Interviewer: The target is a nuclear transport factor 2 family protein from an unclassified Nostoc.

Target sequence: MSTRKVIENYYEYLNNGFAQGDLSKWVGIFAEDFVMDEQLAGRQEGVQPMAILADKMLEGYTKWIMHLRKVLVEGDQAFVLWEVEATTSNGVDINTKGANYYRVKNDKVVYLSNYHDSVPFNTDVAFTSMRT

Starting minibinder: MEKFKVKFKNKREANRQTRFLLRLKENGMSPEVLAQALKEMIKNSGYNDDDDDDDDYVEVEFEIED

Co-folded model of the target and the binder:
Amino acid sequence: MSTRKVIENYYEYLNNGFAQGDLSKWVGIFAEDFVMDEQLAGRQEGVQPMAILADKMLEGYTKWIMHLRKVLVEGDQAFVLWEVEATTSNGVDINTKGANYYRVKNDKVVYLSNYHDSVPFNTDVAFTSMRT
Amino acid sequence: MEKFKVKFKNKREANRQTRFLLRLKENGMSPEVLAQALKEMIKNSGYNDDDDDDDDYVEVEFEIED
């Protein structure tokens, strides 16, 4: 499977899983040795934090739709520009843009990092609660 | 060598974007892809080179080898 296809699946599994209330397919895209440097959640290691985050996202948001705007692939690495449409469980609408970096290995995501404006997510409790 | 000047809301946002870009470089993305990624982020940011007079911005210069 190409690096580009893994990235496309990442967003498809996230969007479909959120809409269906089951993010297990999205969690399954992460390698056992996965690491992320996520702007709100901080550094997380392993796949278990992603299963926890998935549950927190389903509790903390009533809407989560990501739009893949640009993908730049080099070998097993990708840079991505995205947009997100989200609504918190308390009714706060979030519409913003961001960027992700991915490294892919054996059809799994082994690393990601991101950058986005943090202000739209000032009321987030899902990602932010992972920082302990 | 290619140089980019980028405007940010404040120093915190400048540091975040700089850290993100440094991770791309540390992970071995080529200078060409880094330059393209930076150009796309500048285009996406909403700040531009117009005569906008936002006095509360921070400007950072990035150098990417050709």

Designer: All structures and effects on binding here come from computed models of the complex, not from measurements.

Interviewer: The first step changes the binder's Glu13 to Gln and Glu65 to Asp. What happens?

Designer: The pair is predicted to be harmless, with no real gain. Glu13, in the first helix, hydrogen-bonds to the target's Tyr115 and Ser118 but sits near its negative Asp117. Neutral Gln bonds to Asp117 instead, so the lost bonds may offset the relief from repulsion. Loop position 65 makes no steady contact either way. The starting design remains the baseline.

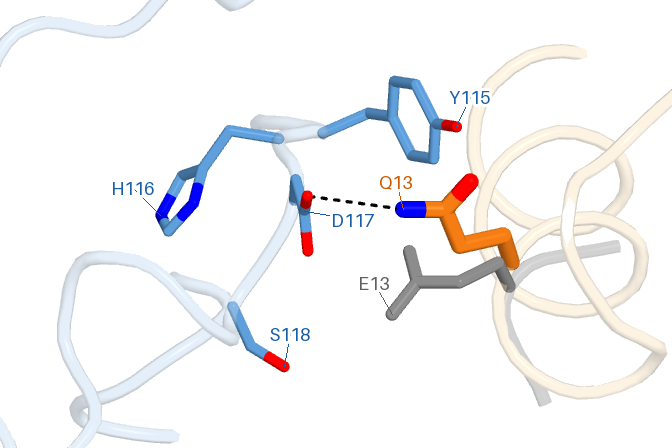
Glu13 to Gln near target Tyr115, Asp117 and Ser118, with the old side chain gray, the new one orange and target residues blue. In every panel, a dashed line is a polar contact in that particular model; the description keeps to bonds found in a majority of the models.

Interviewer: What about Arg16 to His with Gln17 to Phe?

Designer: That scores above the baseline, and both edits carry forward. In the first helix, His16 keeps arginine's contact with the target's Gln39 and Tyr115, trading a hydrogen bond to Ser118 for one to Gln39. Phe17 lies against Tyr115, as Gln did. An aromatic neighbor may suit that tyrosine better, though either edit could supply the gain.

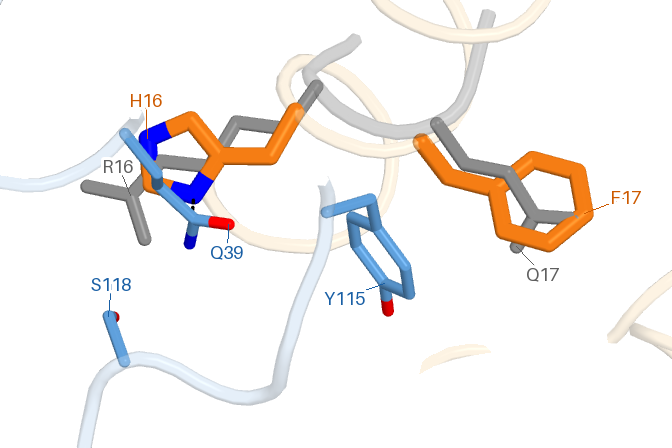
Arg16 to His and Gln17 to Phe, with target Gln39, Tyr115 and Ser118.

Interviewer: And Glu13 to Gln again, now with Met29 to Leu?

Designer: This combination is predicted to be helpful and becomes the baseline. Gln13 removes the negative charge near the target's Asp117, rests against Tyr115, and hydrogen-bonds to it and the His116 backbone. In the loop between the helices, Met29 touches the target's Tyr101, whereas Leu meets Glu74 and Gln77. The binder's His16 loses its bond to Gln39. Gln13 brought no gain earlier, but its surroundings have changed, so Leu29 cannot take sole credit.

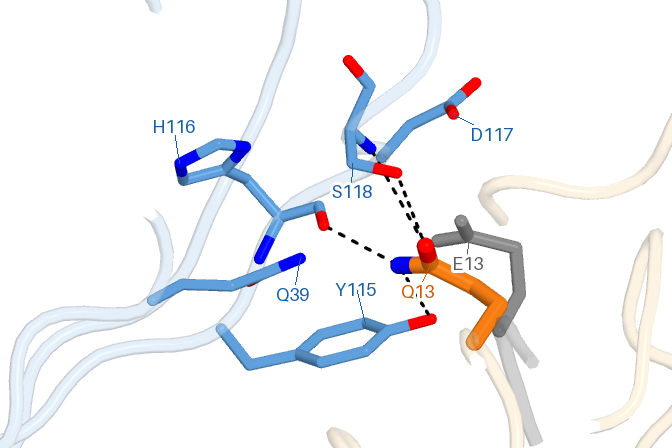
Glu13 to Gln, with target Gln39, Tyr115, His116, Asp117 and Ser118.

Interviewer: How does Leu29 to Ser with Ala37 to Gln fare?

Designer: It scores far below the baseline, and the model cannot place the binder reliably. Serine offers less surface than Leu29 does to the target's Glu74 and Gln77. Ala37, in the second helix, faces the target's Phe79, where a long polar side chain may fit poorly. Either could be responsible, and neither is kept.

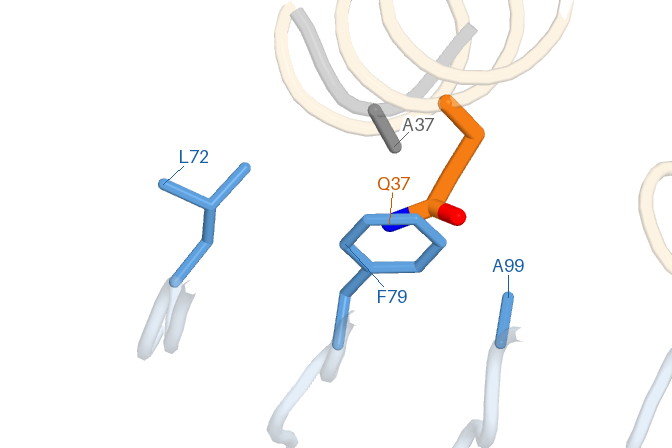
Ala37 to Gln, overlaid on the earlier design's pose, with target Leu72, Phe79 and Ala99.

Interviewer: What does Leu22 to Lys do?

Designer: It is predicted to be harmless. Neither residue at this first-helix position makes lasting contact with the target, which probably explains why a charge is tolerated. The baseline keeps Leu.

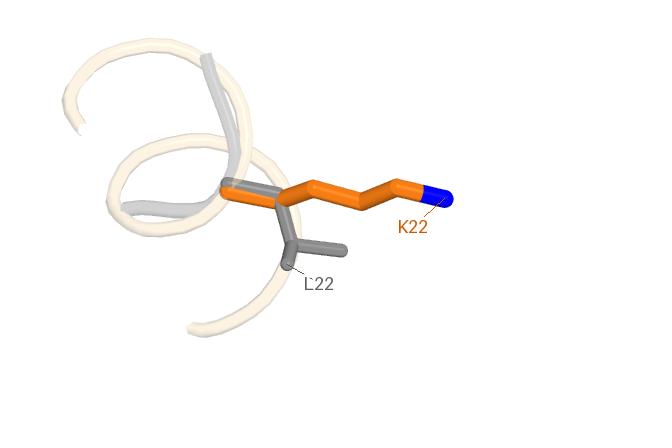
Leu22 to Lys, with no target residue close enough to be drawn.

Interviewer: Suppose we change Gln13 to Tyr?

Designer: The prediction is that this is harmful, so Gln stays. Tyrosine bonds to the target's Asp117 and touches Val119, but gives up glutamine's hydrogen bonds to Tyr115 and the His116 backbone. The binder's His16 also loses contact with Gln39. The larger ring seems to make a poor trade.

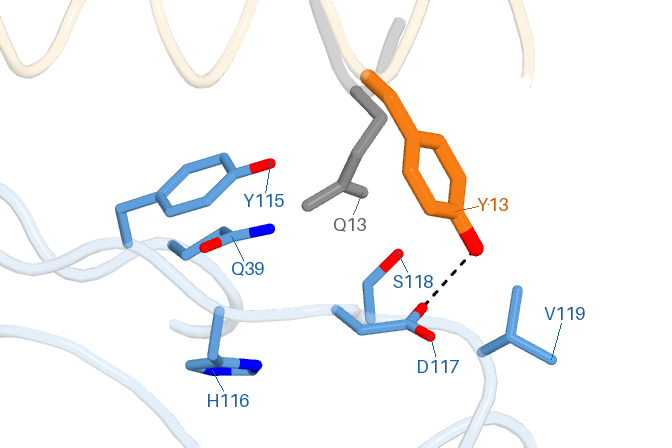
Gln13 to Tyr, with target Gln39 and the stretch from Tyr115 to Val119.

Interviewer: What comes of Val33 to Tyr and Asn44 to Lys?

Designer: Together they are predicted to be very harmful, leaving the binder's placement uncertain. Both sit in the second helix, Val33 against the target's Glu74 and Asn44 against its Leu81 and Lys97. Tyrosine may be too bulky, and the new lysine may repel Lys97, but the effects cannot be separated. Both are dropped.

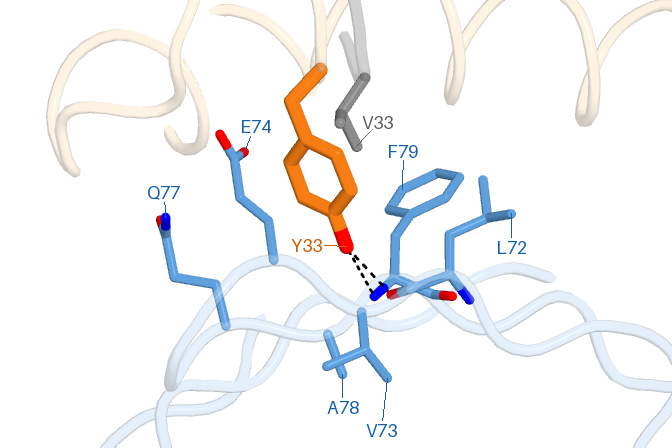
Val33 to Tyr, with target Leu72, Glu74, Gln77 and Phe79.

Interviewer: And Ala37 to Ser with Met41 to Glu?

Designer: This pair scores far below the baseline, without a dependable binding arrangement, and is discarded. Ala37 meets the target's Phe79, while Met41, a helical turn along, covers Phe79, Ala99 and Tyr115. Burying a charge on that largely nonpolar patch would be costly, although serine's hydroxyl may contribute too.

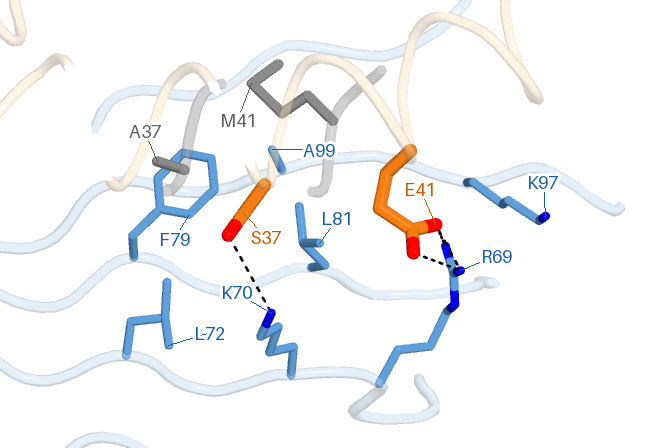
Met41 to Glu and Ala37 to Ser, with target Lys70, Phe79, Leu81 and Ala99.

Interviewer: How about Phe20 to Ser with Ala37 to Met?

Designer: The predicted harm is large, and no trustworthy complex emerges. From the first helix, Phe20 spreads across the target's sheet, touching Phe79, Ala99 through Tyr101, and Ser113 through Tyr115. Serine would leave much of that space empty, while methionine might crowd Phe79. Losing the ring is a plausible cause, but it is not isolated. The baseline stands.

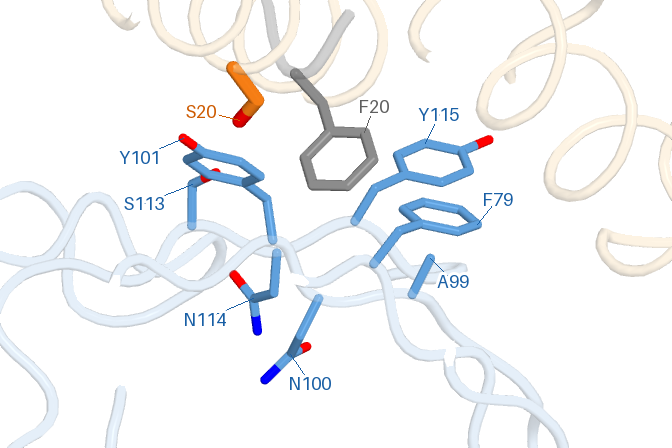
Phe20 to Ser, with target Phe79, Ala99, Tyr101, Ser113 and Tyr115.

Interviewer: Where do Arg23 to Asn and Leu29 to Asn leave us?

Designer: Scoring far below the baseline, with the docking in doubt, so neither stays. Arg23, in the first helix, forms a salt bridge with the target's Asp37 and a hydrogen bond to Ser113. Asparagine lacks its charge and reach. Leu29 also gives way to a polar residue beside the target's Glu74 and Gln77, so the blame may be shared.

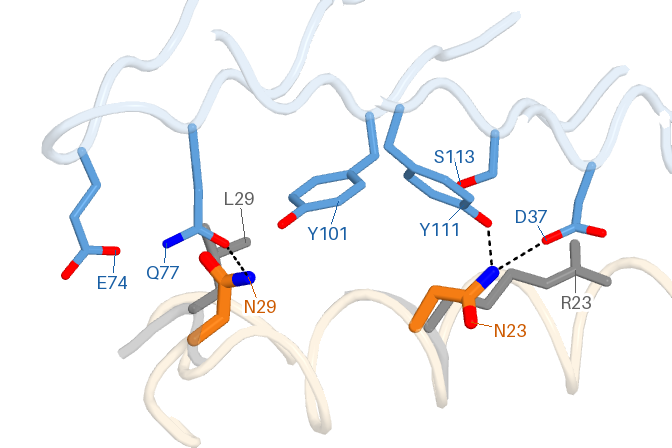
Arg23 to Asn and Leu29 to Asn, with target Asp37, Glu74, Gln77 and Ser113.

Interviewer: What is the effect of Phe8 to Asn with Leu24 to Ile?

Designer: They are predicted to be harmful and are set aside. Phe8, in the binder's first strand, only grazes the target's Tyr115, whereas Asn hydrogen-bonds to it. Ile24 retains leucine's contacts with the target's Phe79 and Tyr101, and the binder's Leu29 gains a backbone bond to Gln77. These contacts do not explain the decline.

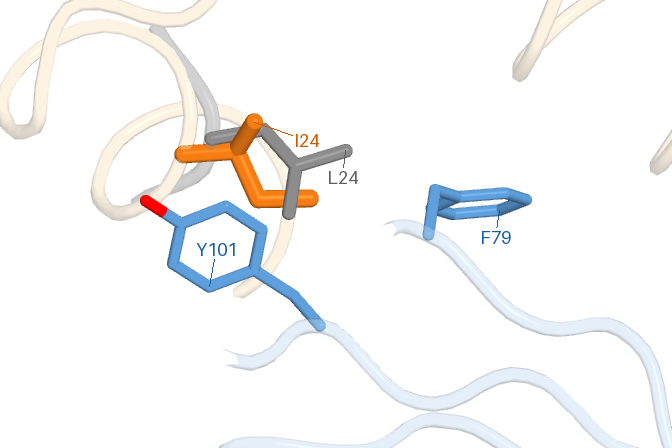
Leu24 to Ile, with target Phe79 and Tyr101.

Interviewer: And Val33 to Ser alone?

Designer: That is predicted to be harmless. Serine replaces valine's contact with the target's Glu74 with a hydrogen bond, while the binder's Leu24 loses touch with Phe79. A small polar residue apparently fits beside this glutamate, but without a gain, Val remains.

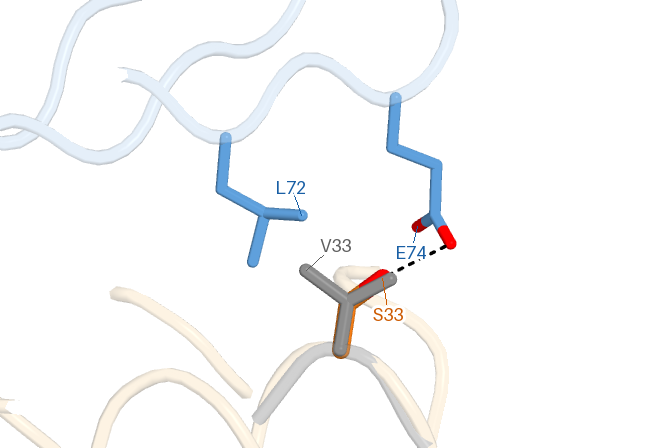
Val33 to Ser, with target Leu72 and Glu74.

Interviewer: What happens with Gln36 to Arg and Ala37 to Phe?

Designer: The variant scores far below the baseline and is not kept. Gln36 rests against the target's Leu72, while Arg forms a salt bridge with Glu74. Phe37 reaches the target's Ala99 as well as Phe79. However, the binder shifts: its Phe20 loses Ala99 and Asn100, and its Asn27 moves from Tyr101 to Tyr111. The new ring may wedge the binder out of position, though arginine could also play a part.

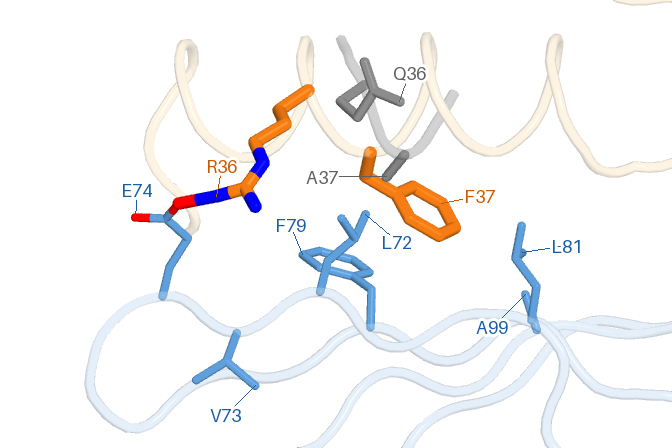
Ala37 to Phe and Gln36 to Arg, with target Leu72, Glu74, Phe79 and Ala99.

Interviewer: What about Ser45 to Phe?

Designer: It is predicted to be helpful and joins the baseline. Serine, in the second helix, has no steady target contact, while phenylalanine reaches the target's Lys97, Gly98 and Tyr115. Glycine has no side chain, which may leave room for the ring. The added packing appears to outweigh losing the binder's Lys9 salt bridge with Asp117 and Gln13's contacts with Tyr115.

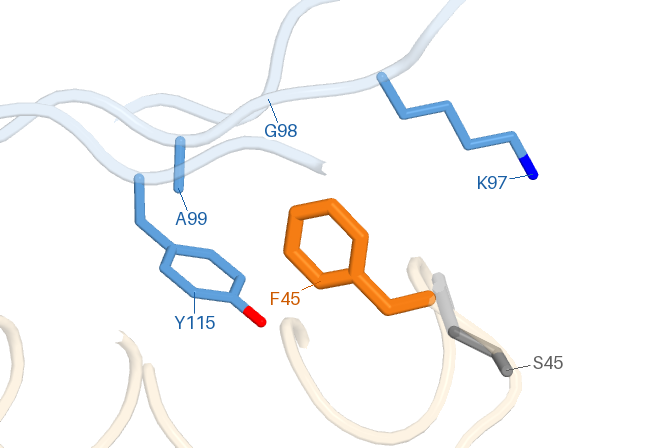
Ser45 to Phe, with target Lys97, Gly98, Ala99 and Tyr115.

Interviewer: How does Arg12 to Gln do?

Designer: It scores about level with the baseline, which keeps Arg. This first-helix arginine hydrogen-bonds to the target's Ser118 but sits near the positive Arg131. Glutamine makes no steady contact, so losing the bond and losing the repulsion may cancel.

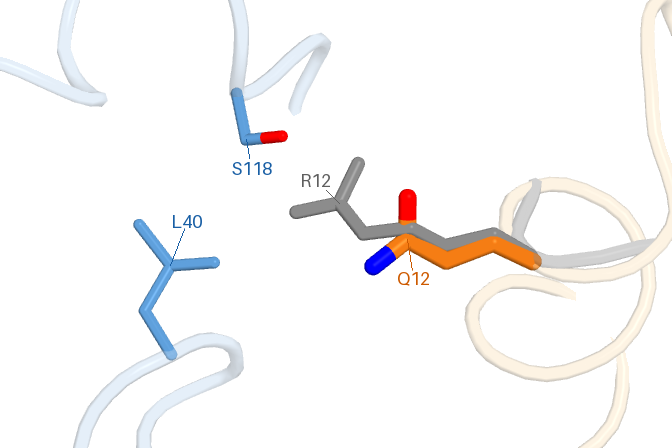
Arg12 to Gln, with target Leu40 and Ser118.

Interviewer: And Ala37 to Val with Asp54 to Gln?

Designer: The two are predicted to be harmless, and the baseline is unchanged. Valine keeps alanine's contact with the target's Phe79. The binder's Phe45 gains contact with Ala99, while its Leu24 loses Phe79. Loop position 54 stays clear of the target in both forms. Position 37 seems to accept a modest nonpolar enlargement.

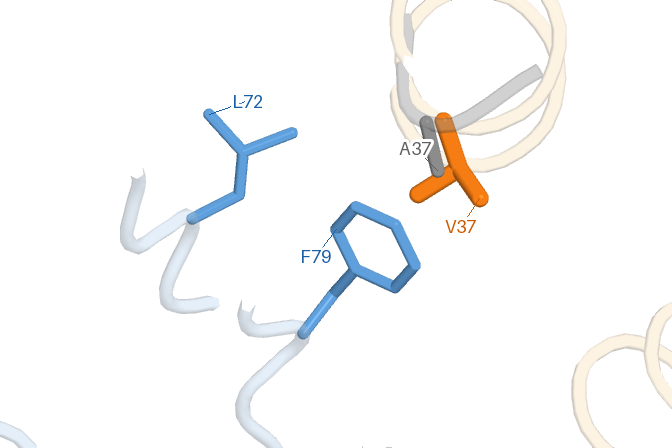
Ala37 to Val, with target Leu72 and Phe79.

Interviewer: Which design is best overall?

Designer: The one carrying Glu13 to Gln, Arg16 to His, Gln17 to Phe, Met29 to Leu and Ser45 to Phe. It scores far above the start, with a confidently predicted interface.

Its sequence is: MEKFKVKFKNKRQANHFTRFLLRLKENGLSPEVLAQALKEMIKNFGYNDDDDDDDDYVEVEFEIED

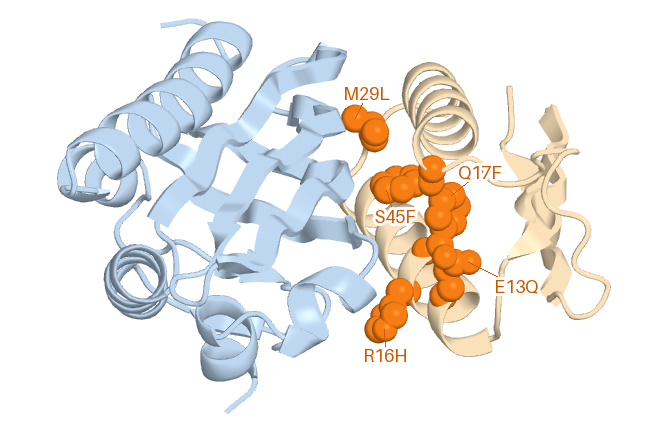
The whole final complex, with the target pale blue, the binder pale orange and side chains that differ from the start as orange spheres.

Interviewer: What does this target want from a binder?

Designer: The predictions favor two helices covering the sheet around the target's Phe79, Tyr101 and Tyr115 with nonpolar side chains. On the binder, that means an aromatic Phe20 in the center, Leu24 and Met41 alongside, and a small Ala or Val at 37. Phe45 extends the cover toward the target's Gly98 and gives the only gain traceable to a single edit. His16 and Phe17 are favored together beside Tyr115, as is Gln13 with Leu29.

Around the edges, the models pair the binder's Arg23 with the target's Asp37, binder Glu40 with target Lys70, and binder Ser30 with target Glu74. Binder positions 12, 22, 54 and 65 tolerate the substitutions tried, and 33 accepts Val or Ser.

The predictions disfavor Tyr at 13. They also caution against shrinking Phe20, charging position 41 or 44, removing Arg23's charge, making 29 polar, or adding much bulk at 33 or 37, though those warnings rest on paired edits. A new salt bridge or hydrogen bond appears to be worth little if the central packing is disturbed.